Q: The target is a DUF4097 family beta strand repeat-containing protein from Streptomyces.

Target sequence: MTRNGSVRATGLAARGVGAETVNGDVDLLCTTSPDTLDGVTRNGSVRVTLPTDAPPYATEASTTNGRSTVDLPAAASGDHRHRLTLRTVNGDTEVHRG

Starting minibinder: SDAEDYRQEGEPLPAGSSVTPEVSAANVDSVRIRLTDDGDVLRIRVIVRPRPSRADVRVALTDASGRRTLLAEIPRSSARRRRFERIRRRRQ

Predicted structure:
């Protein structure tokens, strides 16, 4: 087990956000709501924090061995302006506001 | 190309040590962060595509004791893509 693979990004105010590691967690804390965000690991959890006023997103949060939690409103079908993708294999995927 | 590369070779990390890249990025179109560790080299790649306004990007490493080492900082007005990379040298 190694902790060298974790990524923490804070104060994110970008239209597009991406973060990827393999053996570690991905923690992304946004101060503005991006158009798109991708968070990916394999052995660890992906956690995304959006501002409290974040709009609805088309969210794909997946894992093979763990739980996925999406605590924000879903975008209407066909609405692609705001997209989130959180993916891992061994760990949790979680997105929330606040 | 609309990108500039920034590379810095680093010293090997002790076995079992832990560092966490901390990145902040404001006033940018995109920020992408990739961390890879192949056993010999720890690579932290941060690619930023700034907006025409002032970008504010900081890249630091935080170790297990909470010590922060600043790797890169951009107060840039350019819309050019920037890349930051820290490479741990391979042991003999």

All structures and binding effects here are model predictions, not experimental findings.

In round 1, what does Ser18Tyr + Glu22Trp do to the binder?

A: Computed binding goes down sharply. Ser18, in a loop, only grazes target Asn4, and Glu22, in strand 2, only grazes target Arg8. With both aromatic rings in place, the binder has no reliable placement. Their bulk may be the problem, but either could be responsible.

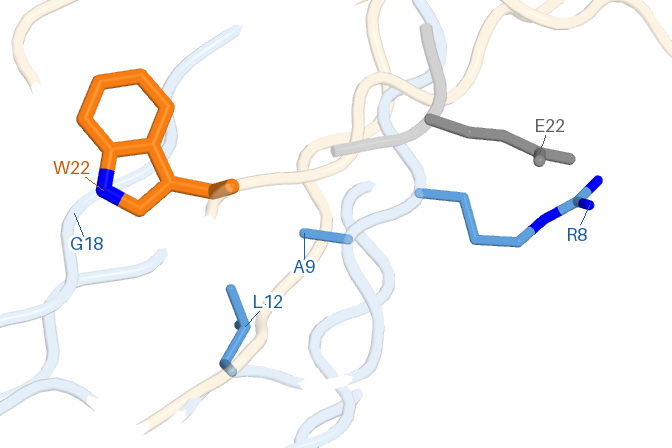
Glu22Trp is overlaid on the earlier pose near target Arg8 and Ala9, with the old side chain gray, the new one orange and target residues blue. Dashes in these pictures mark polar contacts in a single prediction; the description keeps to bonds found in a majority of the models.

Q: Round 2 tries Glu22Gln + Ser30Tyr.

A: It comes out far behind in the prediction, with no dependable binding mode. Gln22 removes a negative charge near target Arg8. Ser30, in strand 3, lies against target Gly16, and a tyrosine may not fit so close to the target's backbone.

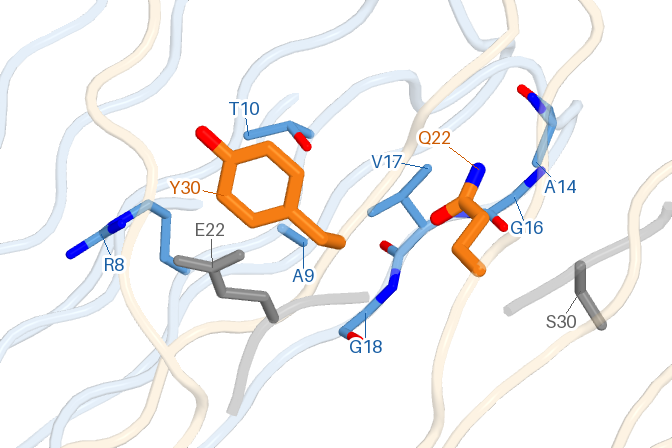
Ser30Tyr and Glu22Gln are overlaid on the earlier pose near target Gly16 and Arg8.

Q: What about Ala25Arg + Ile33Gln in round 3?

A: Predicted affinity is much lower, and the pose becomes uncertain. Originally, Ala25 makes a backbone hydrogen bond with target Ala13, while Ile33 pairs with target Gly18 and Glu20 and rests against Val7 and Ala19. Polar glutamine probably suits that hydrophobic patch poorly, though the long arginine could also interfere.

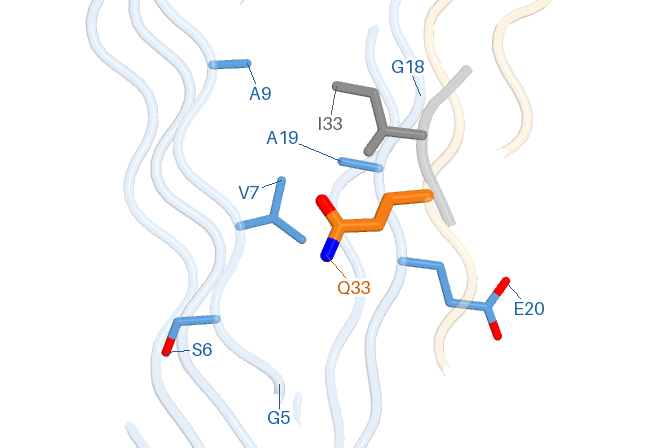
Ile33Gln is overlaid on the earlier pose beside target Val7 and Ala19.

Q: Round 4 brings Val23Ala + Asp37Asn.

A: The calculation disfavors it, and no clear pose emerges. In the starting design, Val23 pairs its backbone with target Arg8 and Thr10, and Asp37 brushes target Asn4. Alanine is a poorer strand former than valine, which may weaken the pairing, but the lost charge could matter too.

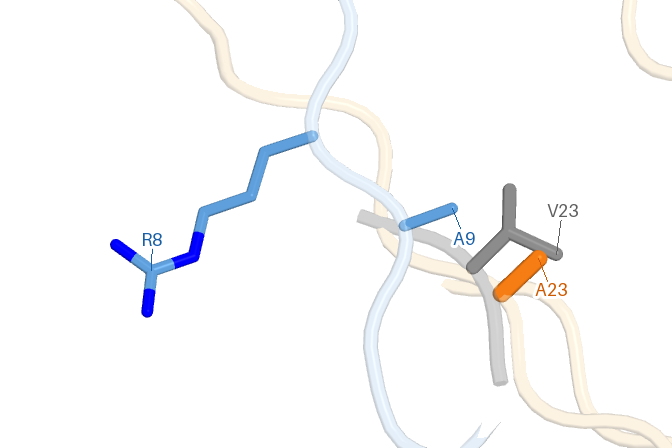
Val23Ala is shown with target Arg8 and Ala9.

Q: And round 5, Pro21Val + Ser30Ala?

A: Computed binding goes up substantially, making this the current lead. Pro21 has a backbone hydrogen bond with target Arg8, but proline has no amide hydrogen to donate. Val21 does, and bonds to both Ser6 and Arg8. The pairing also spreads, with binder Ser17 reaching target Asn4 and binder Val19 reaching Asn4 and Ser6. Ala30 stays against target Gly16. The longer pairing is the likely explanation, although neither mutation is tested alone.

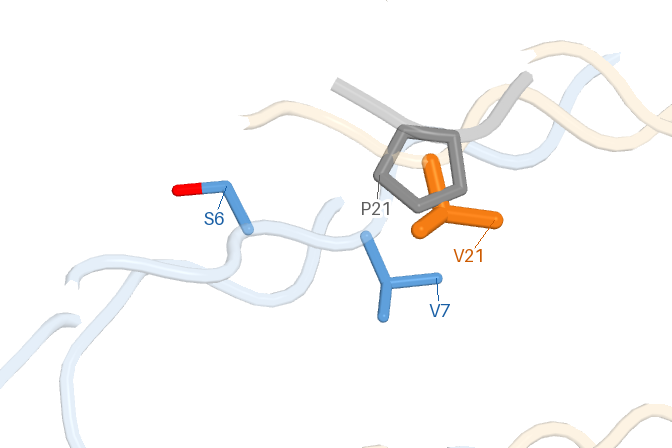
Pro21Val is shown beside target Ser6 and Val7.

Q: Round 6 adds Ala25Pro + Leu35Met to that lead.

A: The pair is strongly disfavored by the calculation. Pro25 loses alanine's backbone bond to target Ala13, as might be expected without an amide hydrogen. Met35 keeps leucine's contacts with target Gly5, Val7, Glu20 and Thr21 and adds Ser6, so proline is the likelier cause. Binder Asp37 gains a hydrogen bond to target Asn4, but binder Ser17 and Val19 lose theirs.

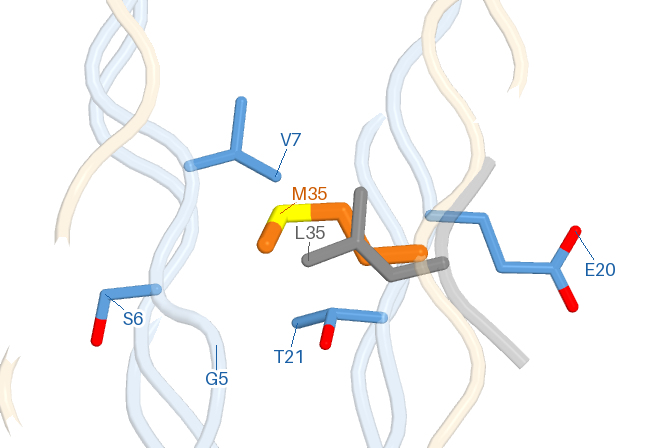
Leu35Met is shown among target Gly5, Ser6, Val7 and Thr21.

Q: How does Asp37Glu + Asp56Arg fare in round 7?

A: Predicted affinity is higher, and both mutations carry forward. Asp37 forms a salt bridge with target Arg3. The longer Glu37 still lies against Arg3 but trades that bridge for a hydrogen bond to target Asn23. Position 56, in strand 5, has no lasting target contact either way, so the contacts only hint at a reason.

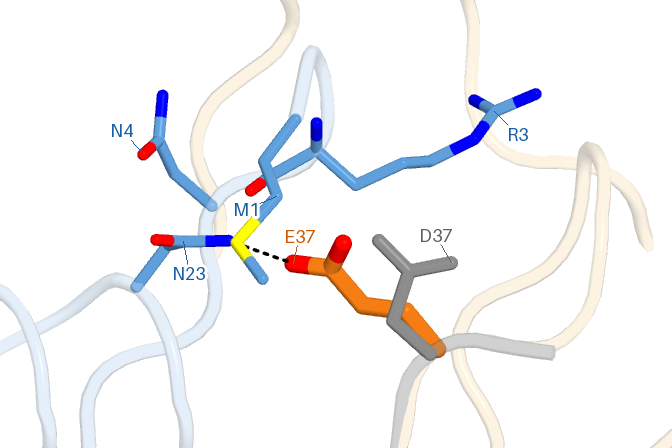
Asp37Glu is shown with target Arg3, Asn4 and Asn23.

Q: Round 8 tries Ala26Ser + Arg86Phe.

A: This comes out ahead in the prediction and becomes the current lead. Ser26, like alanine, merely skims target Gly11 and Ala13, and position 86 in strand 7 makes no stable contact before or after. Elsewhere, binder Arg90 gains a hydrogen bond to the backbone of target Asn4, while binder Val31 loses its packing against target Val17. The effect may be indirect.

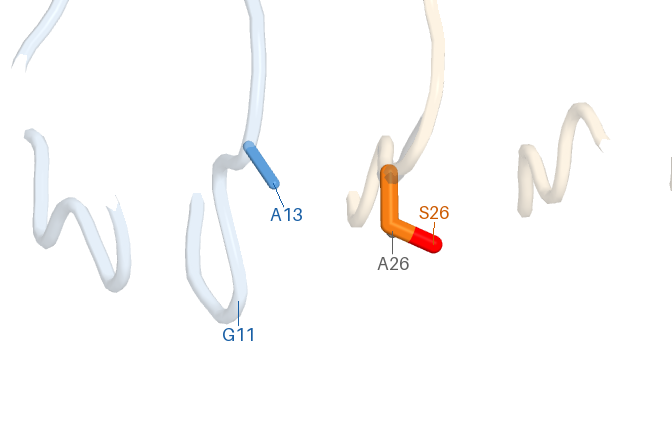
Ala26Ser is shown near target Gly11 and Ala13.

Q: What happens with Val28Ala + Ile33Leu in round 9?

A: Computed binding goes down. Val28 packs against target Ala14 and pairs with Ala13, whereas Ala28 loses both and pairs with Arg15. Leu33 retains isoleucine's backbone bonds and its contact with target Val7, but not Ala19. The lost hydrophobic packing seems to outweigh new contacts from binder Arg34 and Arg90.

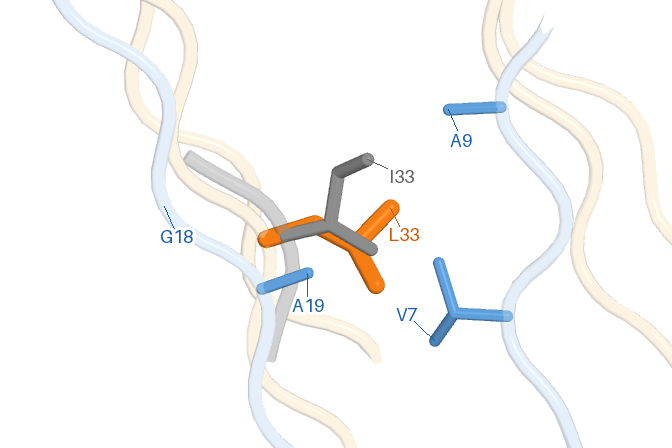
Ile33Leu is shown with target Val7 and Ala19.

Q: Round 10 is Glu22Met + Arg90Ile.

A: Predicted affinity is about unchanged, so the lead stays. Met22 packs against target Arg8 more than glutamate does. Ile90 gives up arginine's hydrogen bond to target Asn4 and just brushes Arg3. These changes may cancel, or both may matter little.

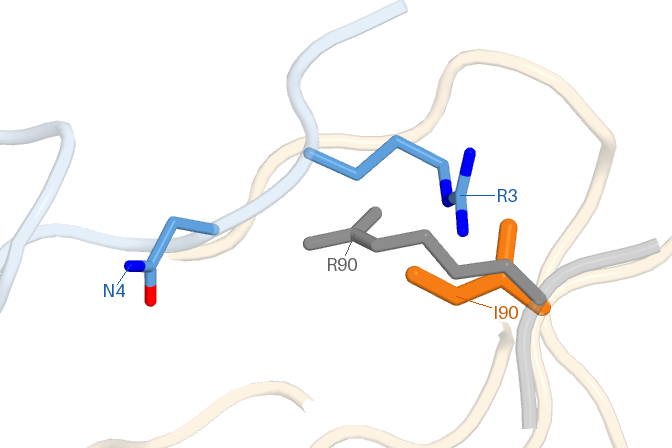
Arg90Ile is shown near target Arg3 and Asn4.

Q: And Glu22Phe + Ala30Met in round 11?

A: It falls far behind in the prediction, with no trustworthy pose. Phe22 puts a ring near target Arg8, and Met30 replaces the small side chain against target Gly16. Since methionine is tolerated at 22, size alone seems not to be the issue there. Ring shape at 22 or crowding at 30 could explain the drop.

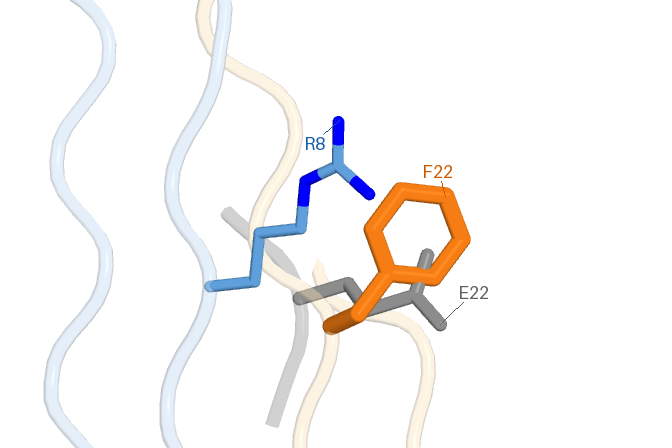
Glu22Phe is shown beside target Arg8.

Q: Round 12 combines Val28Ala + Ala30Glu.

A: Predicted affinity is lower. Ala28 pairs with both target Ala13 and Arg15, yet again loses valine's packing against Ala14. Glu30 makes only glancing contact with target Gly16, where alanine sits snugly. Close nonpolar contact appears to matter more here than another backbone bond.

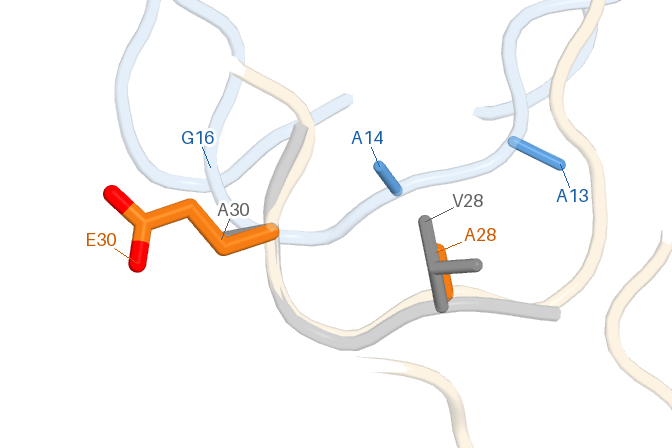
Val28Ala and Ala30Glu are shown with target Ala13, Ala14 and Gly16.

Q: What does Gly16Arg + Val21Ala do in round 13?

A: Computed binding holds roughly level, and neither mutation is kept. The binder's loop residue Gly16 hardly reaches target Thr2, and arginine finds no consistent partner. Ala21 preserves valine's backbone bonds to target Ser6 and Arg8, suggesting that position 21 needs an available amide hydrogen more than a particular side chain.

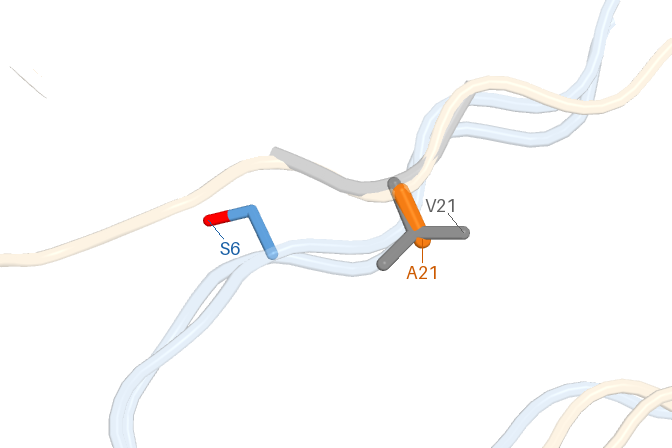
Val21Ala is shown beside target Ser6.

Q: Round 14 tests Val19Ile + Val31Gln.

A: The calculation disfavors it heavily. Ile19 keeps valine's backbone bond to target Ser6, and Gln31 keeps those to target Gly16 and Gly18. However, binder Ala25 and Asn27 both lose their bonds to target Ala13. The longer, polar glutamine may unsettle the neighboring turn, though its effect is not isolated.

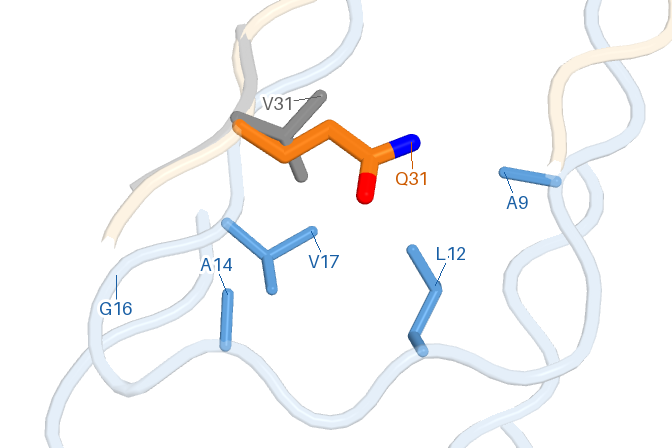
Val31Gln is shown among target Ala9, Leu12, Ala14 and Val17.

Q: How about Asp29Glu + Ala30Val in round 15?

A: It is about even with the current lead in the prediction and is not adopted. Glu29 maintains aspartate's backbone bonds with target Arg15 and Gly16 and adds a salt bridge to Arg15. Val30 has less contact with Gly16 than alanine. The bridge may be worth little, or the looser packing may offset it.

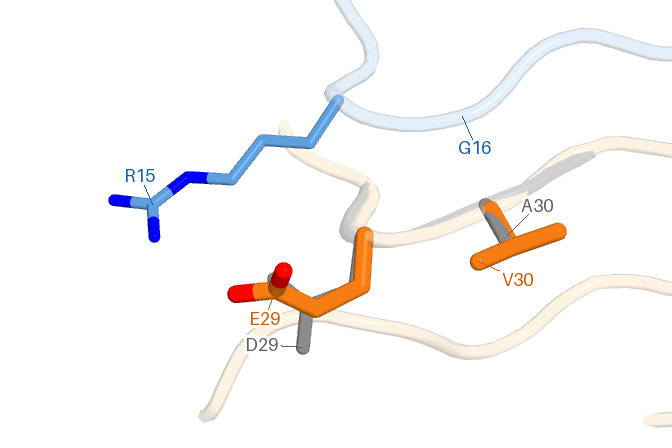
Asp29Glu and Ala30Val are shown with target Arg15 and Gly16.

Q: Round 16 introduces Ser26Trp + Leu42Asn.

A: Computed binding goes down. Trp26 packs against target Ala13, which serine only skims, and binder Val31 regains target Val17. Position 42, in strand 4, grazes target Asn4 before and after. These contacts do not explain the decline, though replacing leucine with polar asparagine might weaken the binder's own fold.

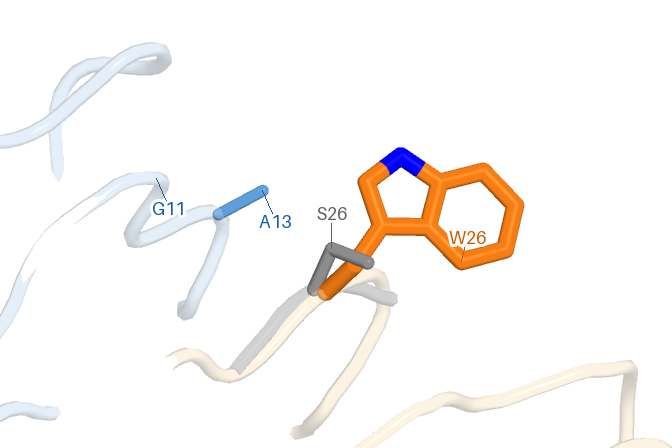
Ser26Trp is shown beside target Gly11 and Ala13.

Q: In round 17, what comes of Ser18Met + Val31Trp?

A: Predicted affinity is far lower. Met18 loses serine's hydrogen bond to the backbone of target Arg3. The binder also shifts pose: Trp31 leaves valine's partners, target Gly16 and Gly18, to lie against Gly5, Ser6, Val7, Thr21 and Gly24 and bond to the backbone of Asp25. Tryptophan is probably too large for the original arrangement.

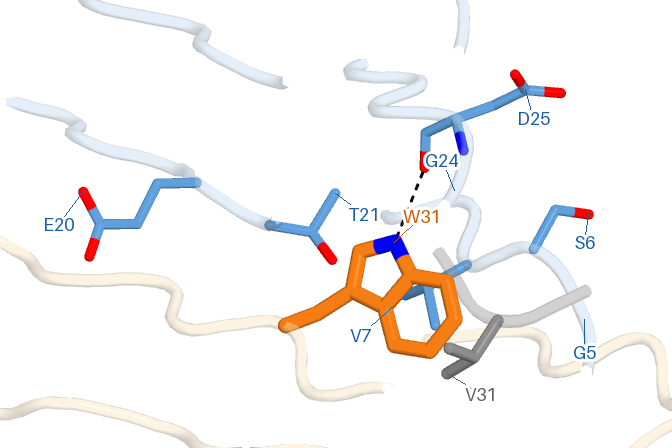
Val31Trp is shown near target Val7, Thr21 and Asp25, with the old binder overlaid on the new pose.

Q: Which design is best overall?

A: The round 8 design, carrying Pro21Val + Ala26Ser + Ser30Ala + Asp37Glu + Asp56Arg + Arg86Phe. Its predicted affinity is much higher than the starting design's, and its interface is modelled with confidence.

Final sequence: SDAEDYRQEGEPLPAGSSVTVEVSASNVDAVRIRLTEDGDVLRIRVIVRPRPSRARVRVALTDASGRRTLLAEIPRSSARRRRFEFIRRRRQ

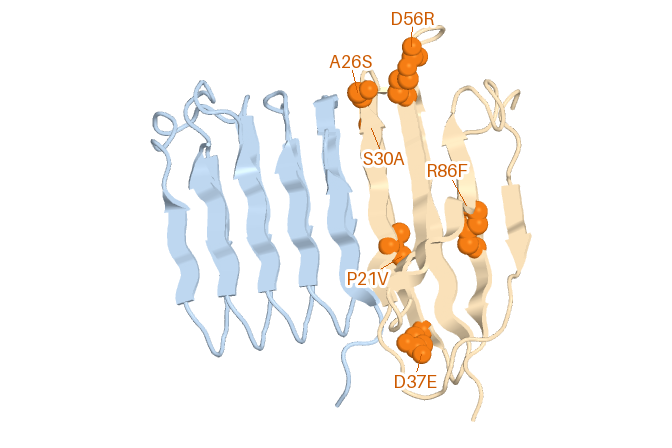
The final complex shows the target in pale blue and the binder in pale orange, with side chains changed from the start as orange spheres.

Q: What does this target want from a binder?

A: The predictions favor uninterrupted backbone pairing along two binder strands. Positions 19, 21, 23 and 25 pair with target Ser6, Arg8, Thr10 and Ala13. After the turn, positions 28, 29, 31, 33 and 35 follow the target from Ala13 to Glu20.

Since mutations come in pairs, individual preferences are inferences. Aliphatic side chains appear to suit the main contacts: valine at 23 and 31, Val28 against target Ala14, Ile33 against target Val7 and Ala19, and Leu35 against target Gly5, Val7 and Thr21. Position 21 accepts valine or alanine, and position 30 seems to need something small beside target Gly16. At the edges, the favored design has polar contacts from Ser18 to target Arg3 and from Arg34 to target Glu20, while positions 29 and 90 tolerate some change.

The calculations argue against proline at 21 or 25, long or bulky residues at 30 and 31, glutamine at 33, shrinking Val23 or Val28, and possibly aromatic rings at 22. Extra contacts bring little predicted benefit when the strand pairing or the close packing around it is lost.